# Minibinder variants against bacterial single-stranded DNA-binding protein

The site on bacterial single-stranded DNA-binding protein poses a problem of mixed chemistry. Its strands display long, positively charged arginines and lysines beside exposed nonpolar side chains, with a polar loop nearby. A binder has to fit this surface while compensating for the water it strips from charged and polar groups.

Target sequence: MLNRVELIGHIGQTPEIRYTQDKKAIANLSVATSESYKDKDGNKQENTEWHRVVAFGKLAEIIGEYCGKGQLIYVAGKIRTRKWTDKEGQERYTTEIVANEMKMLSKKDGTASESHDQQAQPSDFPEDDEIPF

The starting design, a helical minibinder of 80 residues: QSREEIIEEAWDMFFPVFSSDEILRKAKRKGLEDDFFDAQYYAHEALEKMDNNPNLSDKEFNKLKNKFYDIMADFLKKLQ

Structure prediction before any mutation:
């Protein structure tokens, strides 16, 4: 069987980095992917999906050191989903990608306009609330 | 029980614990935030080694399985 997800998207927030007591790294980040389509009236619409991504060890260290909000990255890993019940009794789902590969496709900060004037930025997408999972 | 079933059961235990904002908040309130991230990292490491190394001997596989469940049990006992 195969469980593999590949994403190319923009980092939404500065990655959150945590360390174990003996200095092993854990990184949490969000990645936005978007697609354009035309509705039945011919108007361009955009649909944005937000993905929760977690990374461990050396990969997490690289993310914490070199990655920031708005960068375009490639991520690959395994997808996992848990079911839980909220305090109103409704079933909810949380989905995460446990990354085992990442590539920076744009530069972090300061020189942001060099390579992505044609790429969607998170701020250019319709605002969505948190993924309900 | 096959190795695939053991690995899937371990993921089913791991993911609900460490993806839960409620459990992280409880750990923080009890002064166990460091324990949370230690457990998350090392339980994941054991689980990843089981999942990504099909050529492990039975002895090596069982050692990783036991390490995983010891880490999970120790952390969850502290959280109680």
């Amino acid at each position: 069987m195969l469980n593999r997800v590949e994403l190319i998207g923009h980092i939404g927030q500065t990655p959150e980095i945590r360390y174990t007591q003996d200095k092993k790294a854990i990184a949490n980040l969000s990645v936005a992917t978007s697609e354009s389509y035309k509705d039945k009236d011919g108007n361009k619409q955009e649909n944005t999906e937000w993905h929760r991504v977690v990374a461990f060890g050396k990969l997490a260290e690289i993310i914490g050191e070199y990655c920031g909000k708005g960068q375009l990255i490639y991520v690959a890993g395994k997808i996992r989903t848990r079911k839980w019940t909220d305090k109103e009794g409704q079933e909810r789902y949380t989905t995460e990608i446990v990354a085992n590969e990442m590539k920076m496709l744009s530069k972090k900060d300061g020189t942001a306009s060099e390579s992505h004037d044609q790429q969607a930025q998170p701020s250019d997408f319709p605002e969505d609330d948190e993924i309900p999972f | 029980q096959s190795r695939e079933e053991i690995i899937e059961e371990a993921w089913d235990m791991f993911f609900p614990v460490f993806s839960s904002d409620e459990i992280l908040r409880k750990a923080k309130r009890k002064g166990l935030e460091d324990d949370f991230f230690d457990a998350q990292y090392y339980a994941h490491e054991a689980l990843e080694k089981m999942d990504n190394n099909p050529n492990l001997s039975d002895k090596e596989f069982n050692k990783l399985k036991n390490k995983f469940y010891d880490i999970m049990a120790d952390f969850l006992k502290k959280l109680q």

At the start, binder helix 1 lies against target R80, T81, R82 and E96. Binder helix 3 covers target I26 and F56 and reaches the loop carrying Q21 and D22. Each step makes one edit to the parent, meaning the best design so far. All structures and binding outcomes here are computed predictions, not measurements.

## Helix 3 over target I26

Should Q40M be made in the binder, recognition of the target is predicted to deteriorate. In the parent, Q40 rests against target I26 and F56. Methionine looks like a reasonable partner for these nonpolar residues, yet the variant cannot be placed on the target with confidence, so there are no new contacts to explain the loss. Q40 stays.

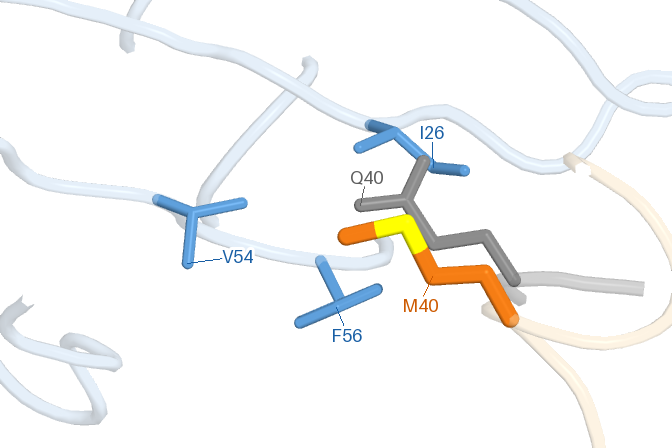
Binder edit Q40M beside target I26, V54 and F56, with the old side chain in gray, the new one in orange and the target's residues in blue. Each close-up shows one of several predicted models, with close polar atoms joined by dashes; only those that persist from model to model count as bonds in the text.

Relative to the parent, F37Y gives a roughly equivalent binder in the prediction. Binder F37, on helix 3, lies against target R18 and I26. Tyrosine keeps both contacts and adds a hydrogen bond to R18, while binder F15 picks up target T94. The shared ring probably does the useful work, with the new bond merely replacing one to water. The edit is not carried forward.

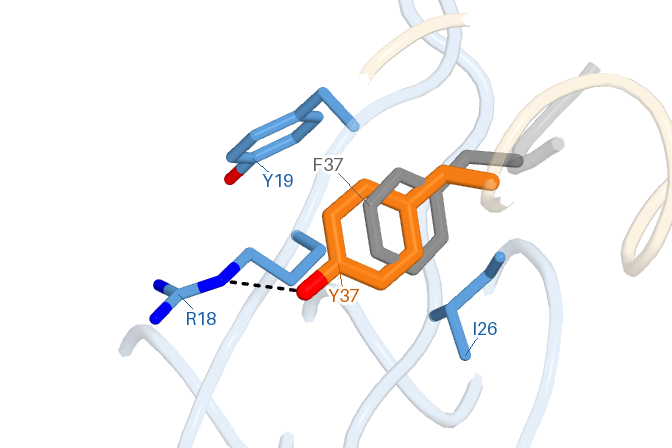
Binder edit F37Y with target R18, Y19 and I26.

## Helix 1 along target R80 and R82

It would seem that F15E leaves predicted affinity for the target lower. Binder F15 nestles among target R80, T81, R82 and E96, whereas the glutamate variant has no reliable bound arrangement. The arginines might be expected to welcome an acid, but their flat ends and hydrocarbon stems also suit a ring, and losing that packing is a likely cause. F15 is retained.

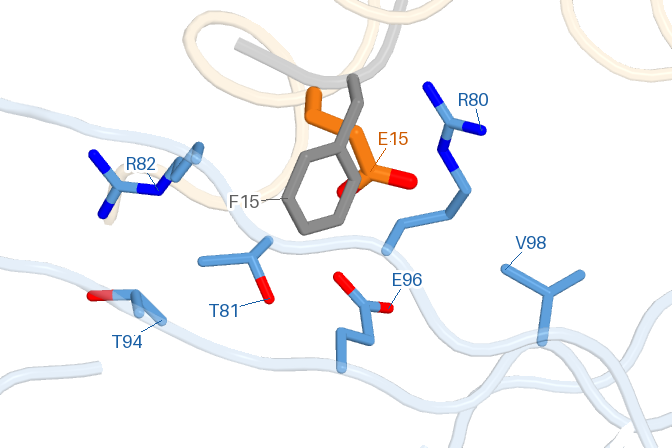
Binder edit F15E with target R80, T81, R82, T94, E96 and V98.

In terms of modelled binding, P16E makes the binder superior to the parent. The proline leans on target R82, and with glutamate this becomes a hydrogen bond involving the backbone. Nearby, binder F15 trades its packing on target T81 and R82 for V98, and binder S19 meets target E96. Binder D38 loses target T20. Removing proline may relax helix 1, and an acid suits the basic surroundings, though this step cannot separate the two effects. P16E joins the parent.

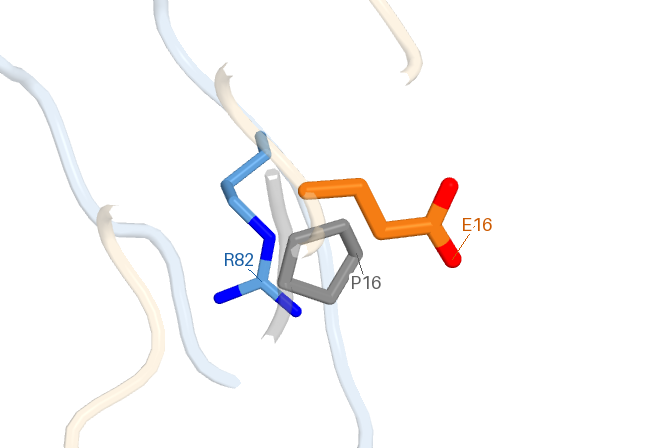
Binder edit P16E with target R82.

## Helix 3 at target F56

The binder with H44W is predicted to outbind the parent. Histidine and tryptophan both sit against target F56, and no contacts change elsewhere. The larger, less polar indole presumably covers the exposed phenyl ring more fully, improving a contact that already exists. H44W is carried forward alongside P16E.

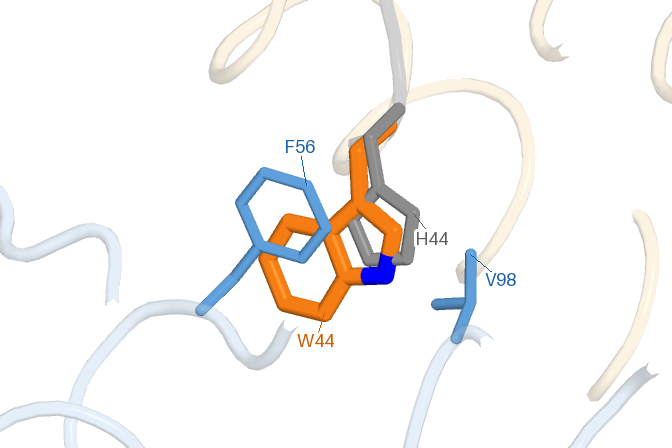
Binder edit H44W with target F56 and V98.

## Helices 1 and 3 across the strands

Should E8K be made, recognition of the target is expected to weaken. Binder E8, early in helix 1, forms a salt bridge with target R80, while lysine finds no lasting partner. The reversal removes an attraction and puts a positive charge near a basic surface, and either could account for the decline. The parent keeps E8.

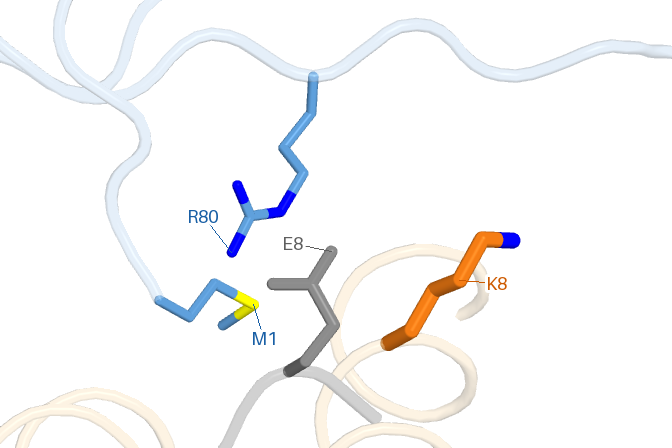
Binder edit E8K with target M1 and R80.

Relative to the parent, which now carries E16 and W44, Q40M yields a poorer predicted binder. This time the contacts can be read. Methionine holds on to target F56 but loses the contact that glutamine makes with target I26, and the salt bridge from binder D21 to target R52 also goes. Glutamine apparently fits here in a way that extra hydrophobicity cannot replace, and it stays.

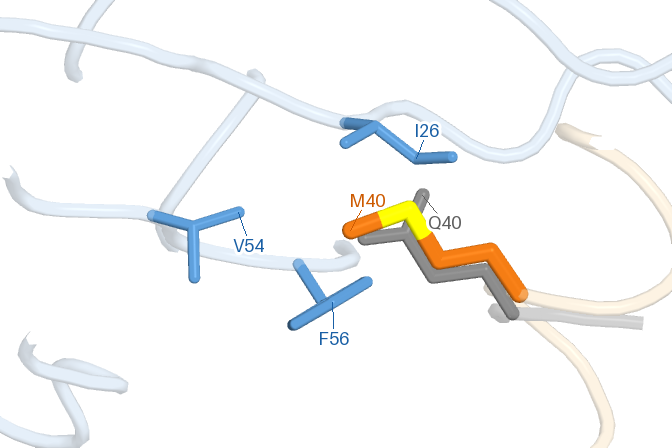
Binder edit Q40M with target I26, V54 and F56.

F15K would seem to leave computed affinity far lower. In this parent, binder F15 lies across target R80, E96 and V98. With lysine, no dependable complex emerges. Repulsion from the target's arginines may contribute, but since glutamate also fares badly, the simpler inference is that a charged chain cannot stand in for the ring. The edit is dropped.

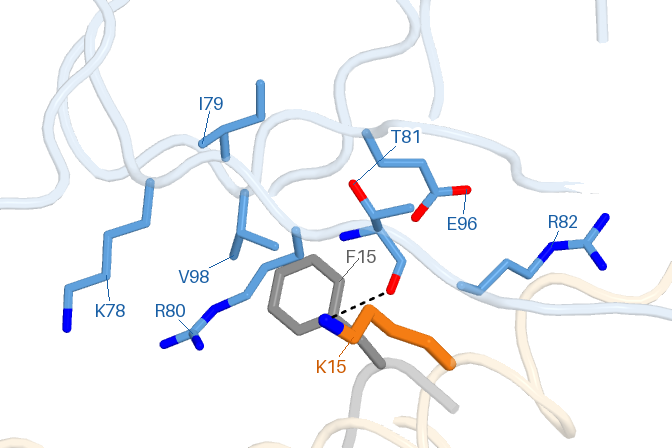
Binder edit F15K with target K78, I79, R80, T81, R82, E96 and V98.

In terms of predicted binding, Q40F makes the binder far inferior to the parent. Binder Q40 fits against target I26 and F56, and the phenylalanine variant has no trustworthy placement to compare with it. A rigid ring may be too bulky, or the amide may matter in itself, which would also fit the methionine results. Q40 remains.

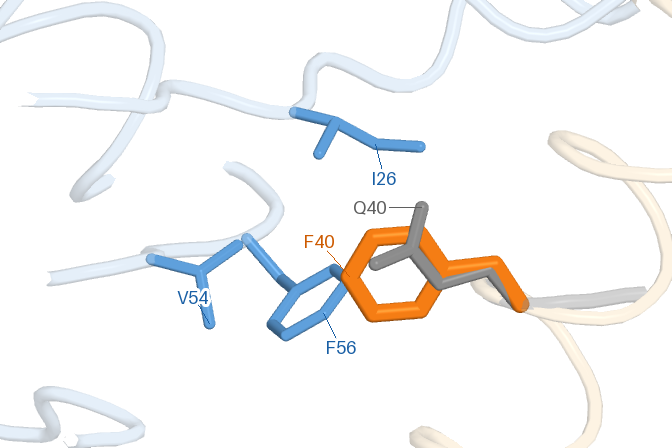
Binder edit Q40F, with the variant laid onto the parent's pose, beside target I26, V54 and F56.

## The target-facing side of helix 1

The binder with S19F outbinds the parent by a wide margin in the prediction. Serine hydrogen-bonds to target R82 and touches E96. Phenylalanine reaches across target R52, V54, E96 and V98, with a backbone hydrogen bond to R52. Elsewhere, binder F15 gains target K78 and I97, binder E4 bonds to the backbone of target M1, and binder E8 loses its salt bridge to target R80. The ring plausibly buries a valine patch that serine is too small to cover. S19F enters the parent.

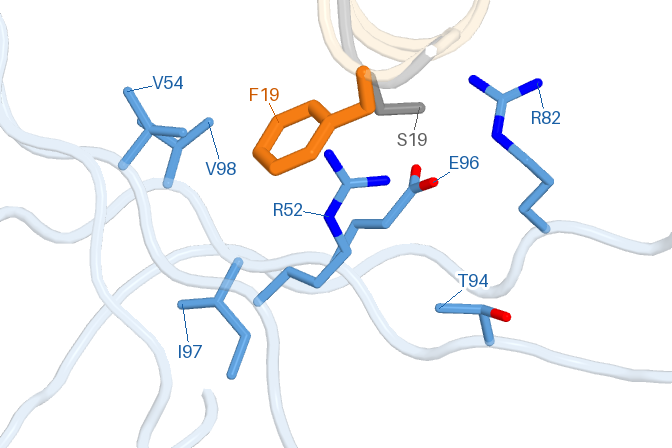
Binder edit S19F with target R52, V54, R82, T94, E96, I97 and V98.

Should E16H be made, modelled recognition of the target will deteriorate sharply. Binder E16 now holds target R82 through both a salt bridge and a backbone hydrogen bond, but histidine only grazes it. Binder F19 gains a backbone bond to that arginine, while binder F15 loses target K78 and I97 and binder E4 loses its bond to target M1. This suggests that glutamate offers more than the absence of proline, most likely its charge. E16 is kept.

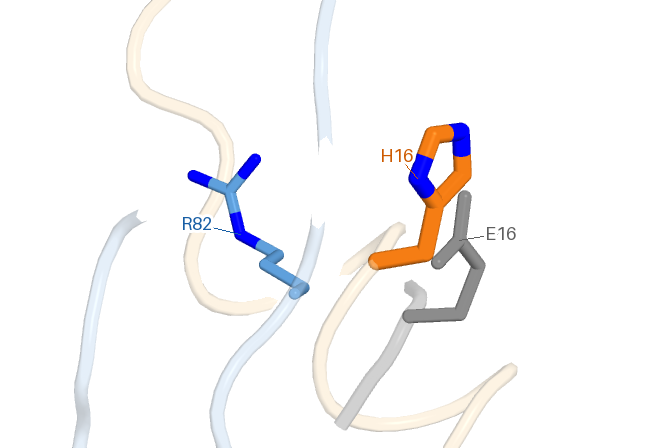
Binder edit E16H with target R82.

Relative to the parent, E8A makes an essentially equivalent binder, as computed. Binder E8 by now only brushes target R80, and alanine makes no persistent contact, so there is little to lose. The earlier lysine result differs in two ways: it reverses the charge, and it starts from a parent with the salt bridge intact. E8A is not adopted.

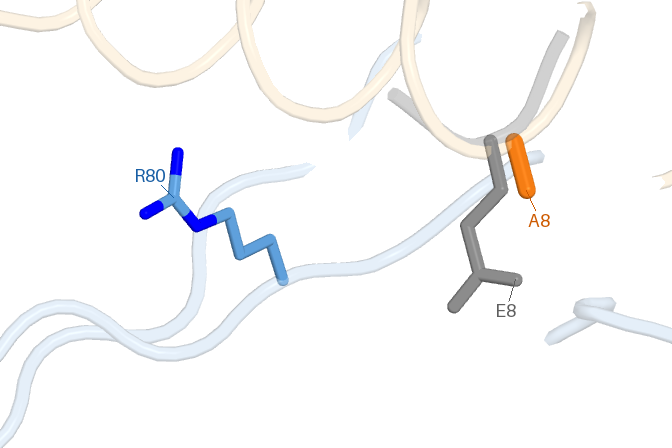
Binder edit E8A with target R80.

It would seem that W11E leaves predicted affinity much lower. Binder W11, which lies on target R80 in the starting design, now rests on target K78 and V98. Glutamate still touches K78 and forms salt bridges with both K78 and R80, but gives up V98. Binder W44 picks up that valine, while binder F15 loses target K78 and I97 and binder E4 stops packing on target M1. The new ion pairs apparently cannot repay the loss of a broad nonpolar surface. W11 stays.

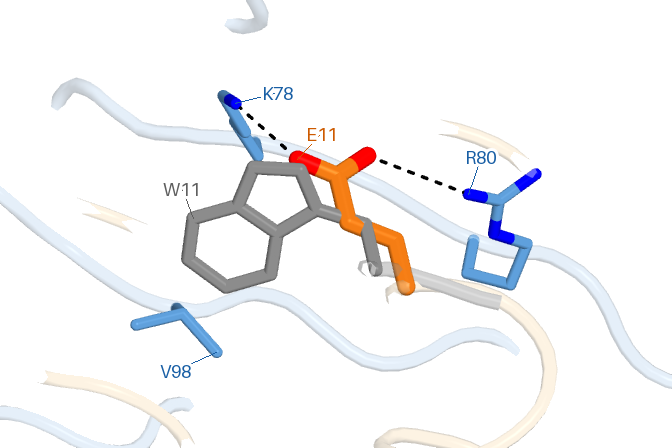
Binder edit W11E with target K78, R80 and V98.

In terms of binding the target, F19M is expected to make the binder inferior to the parent. Methionine preserves the contacts with target V54, E96 and V98 but loses both the packing and the backbone bond at R52. Binder E8, E16 and Y41 gain contacts with target R80, R82 and G57 respectively, while binder E4 and F15 let go of target M1 and I97. A flexible nonpolar chain seems to do only part of the ring's job, and F19 is retained.

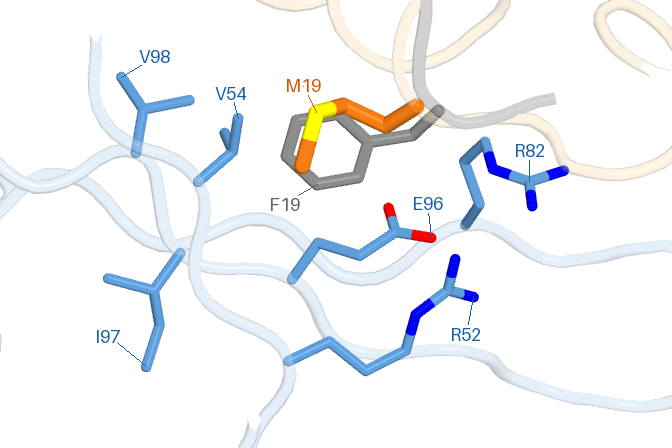
Binder edit F19M with target R52, V54, R82, E96, I97 and V98.

The binder with W11I is predicted to underperform the parent. Isoleucine reaches target K78 but not V98, and binder W44 gains contact with both. Binder F15 again loses target K78 and I97, and binder E4 loses its bond to target M1. The penalty is milder than with glutamate, suggesting that nonpolar character helps here but that tryptophan's size matters too. The parent is unchanged.

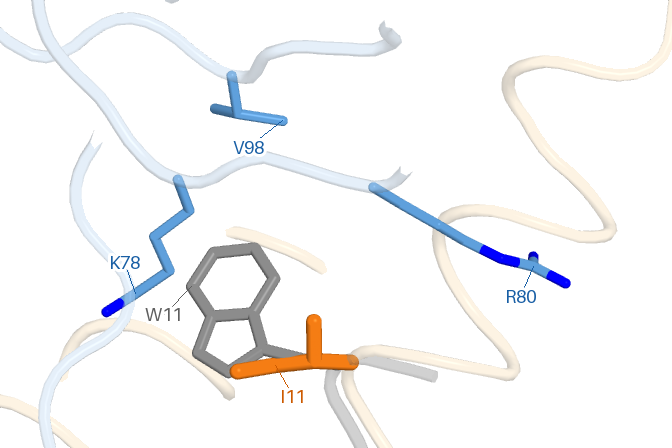
Binder edit W11I with target K78, R80 and V98.

## Helix 3 from target F56 to R18

Should W44M be made, recognition of the target is predicted to fall steeply. Binder W44 lies against target F56, and the methionine variant settles into no convincing binding position. With tryptophan ahead of histidine and methionine far behind tryptophan, a broad ring is the likely preference, although there are no variant contacts to confirm it. W44 remains.

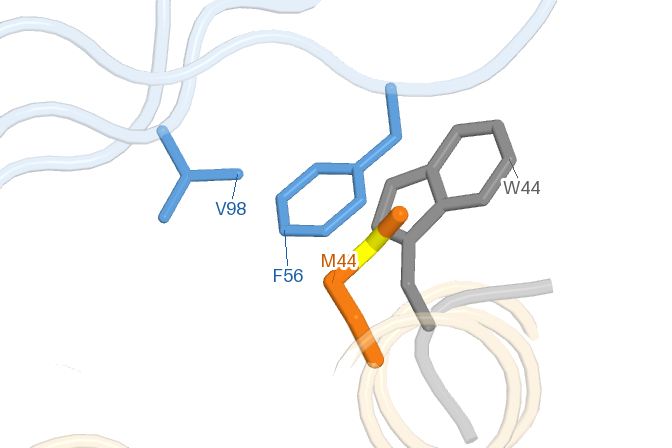
Binder edit W44M with target F56 and V98.

Relative to the parent, E33Q leaves predicted binding about the same. Binder E33 forms a salt bridge with target R18, which glutamine hardly reaches. Binder K28, however, no longer sits close to the like charge of that arginine. Binder E8 also regains its bridge to target R80, and binder E4 leaves target M1. These changes may cancel, or each may be worth little. The edit is not carried forward.

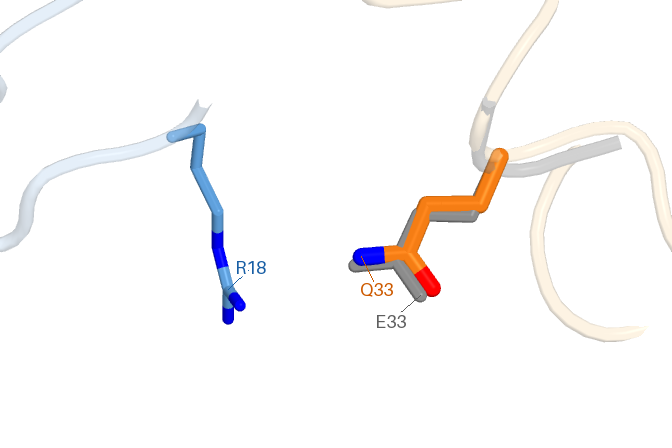
Binder edit E33Q with target R18.

## Helix 1 between target K78 and V98

F15I would seem to leave modelled affinity far lower. Binder F15 now contacts target K78, R80, E96, I97 and V98, with a backbone hydrogen bond to R82. Isoleucine touches only R80 and R82. Binder F19 switches its backbone bond from target R52 to R82, and binder E4 loses target M1. New contacts from binder E8 to target R80 and binder Y41 to target G57 do not compensate. The short, branched chain presumably cannot span the strands as the ring does, and F15 stays.

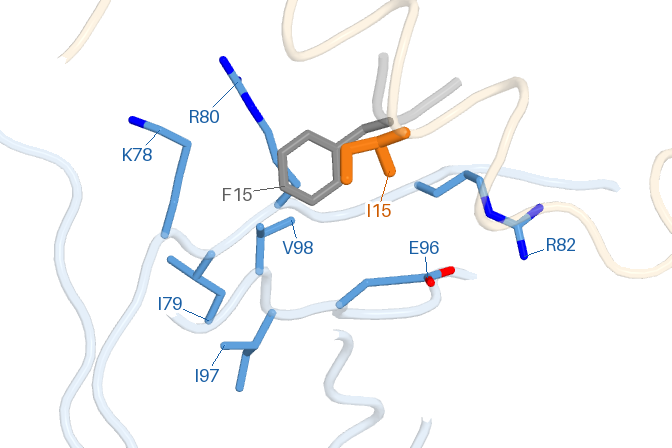
Binder edit F15I with target K78, I79, R80, R82, E96, I97 and V98.

## The whole interface

The best design of the series carries P16E, S19F and H44W. It is predicted to bind far better than the starting design, and its interface is modelled with confidence.

Final sequence: QSREEIIEEAWDMFFEVFFSDEILRKAKRKGLEDDFFDAQYYAWEALEKMDNNPNLSDKEFNKLKNKFYDIMADFLKKLQ

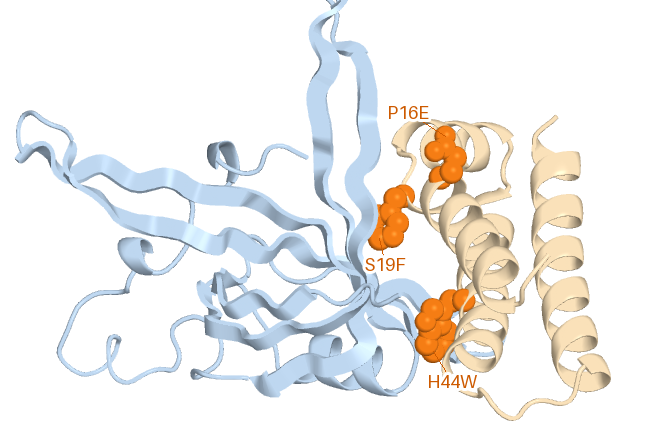
The final complex, with the target in pale blue, the binder in pale orange and the side chains that differ from the start as orange spheres.

The predictions favor aromatic side chains spread over the target's strands. On binder helix 1, these are W11 against target K78 and V98, F15 between target K78 and R80 and the E96 to V98 strand, and F19 over target R52, V54 and V98. Beside them, an acid at binder position 16 pairs with target R82. On helix 3, the preferences are a large ring at position 44 against target F56 and glutamine at position 40 against target I26 and F56. Either phenylalanine or tyrosine serves at position 37.

The predictions disfavor trading the rings at binder positions 11, 15, 19 and 44 for the aliphatic or charged chains tried, even where new salt bridges form. They also argue against methionine or phenylalanine at 40, proline or histidine at 16, and lysine at 8. Binder E8 and E33 can each be neutralized in the final design with little predicted effect, so an acid seems most useful where it engages target R82 and leaves the aromatic packing intact.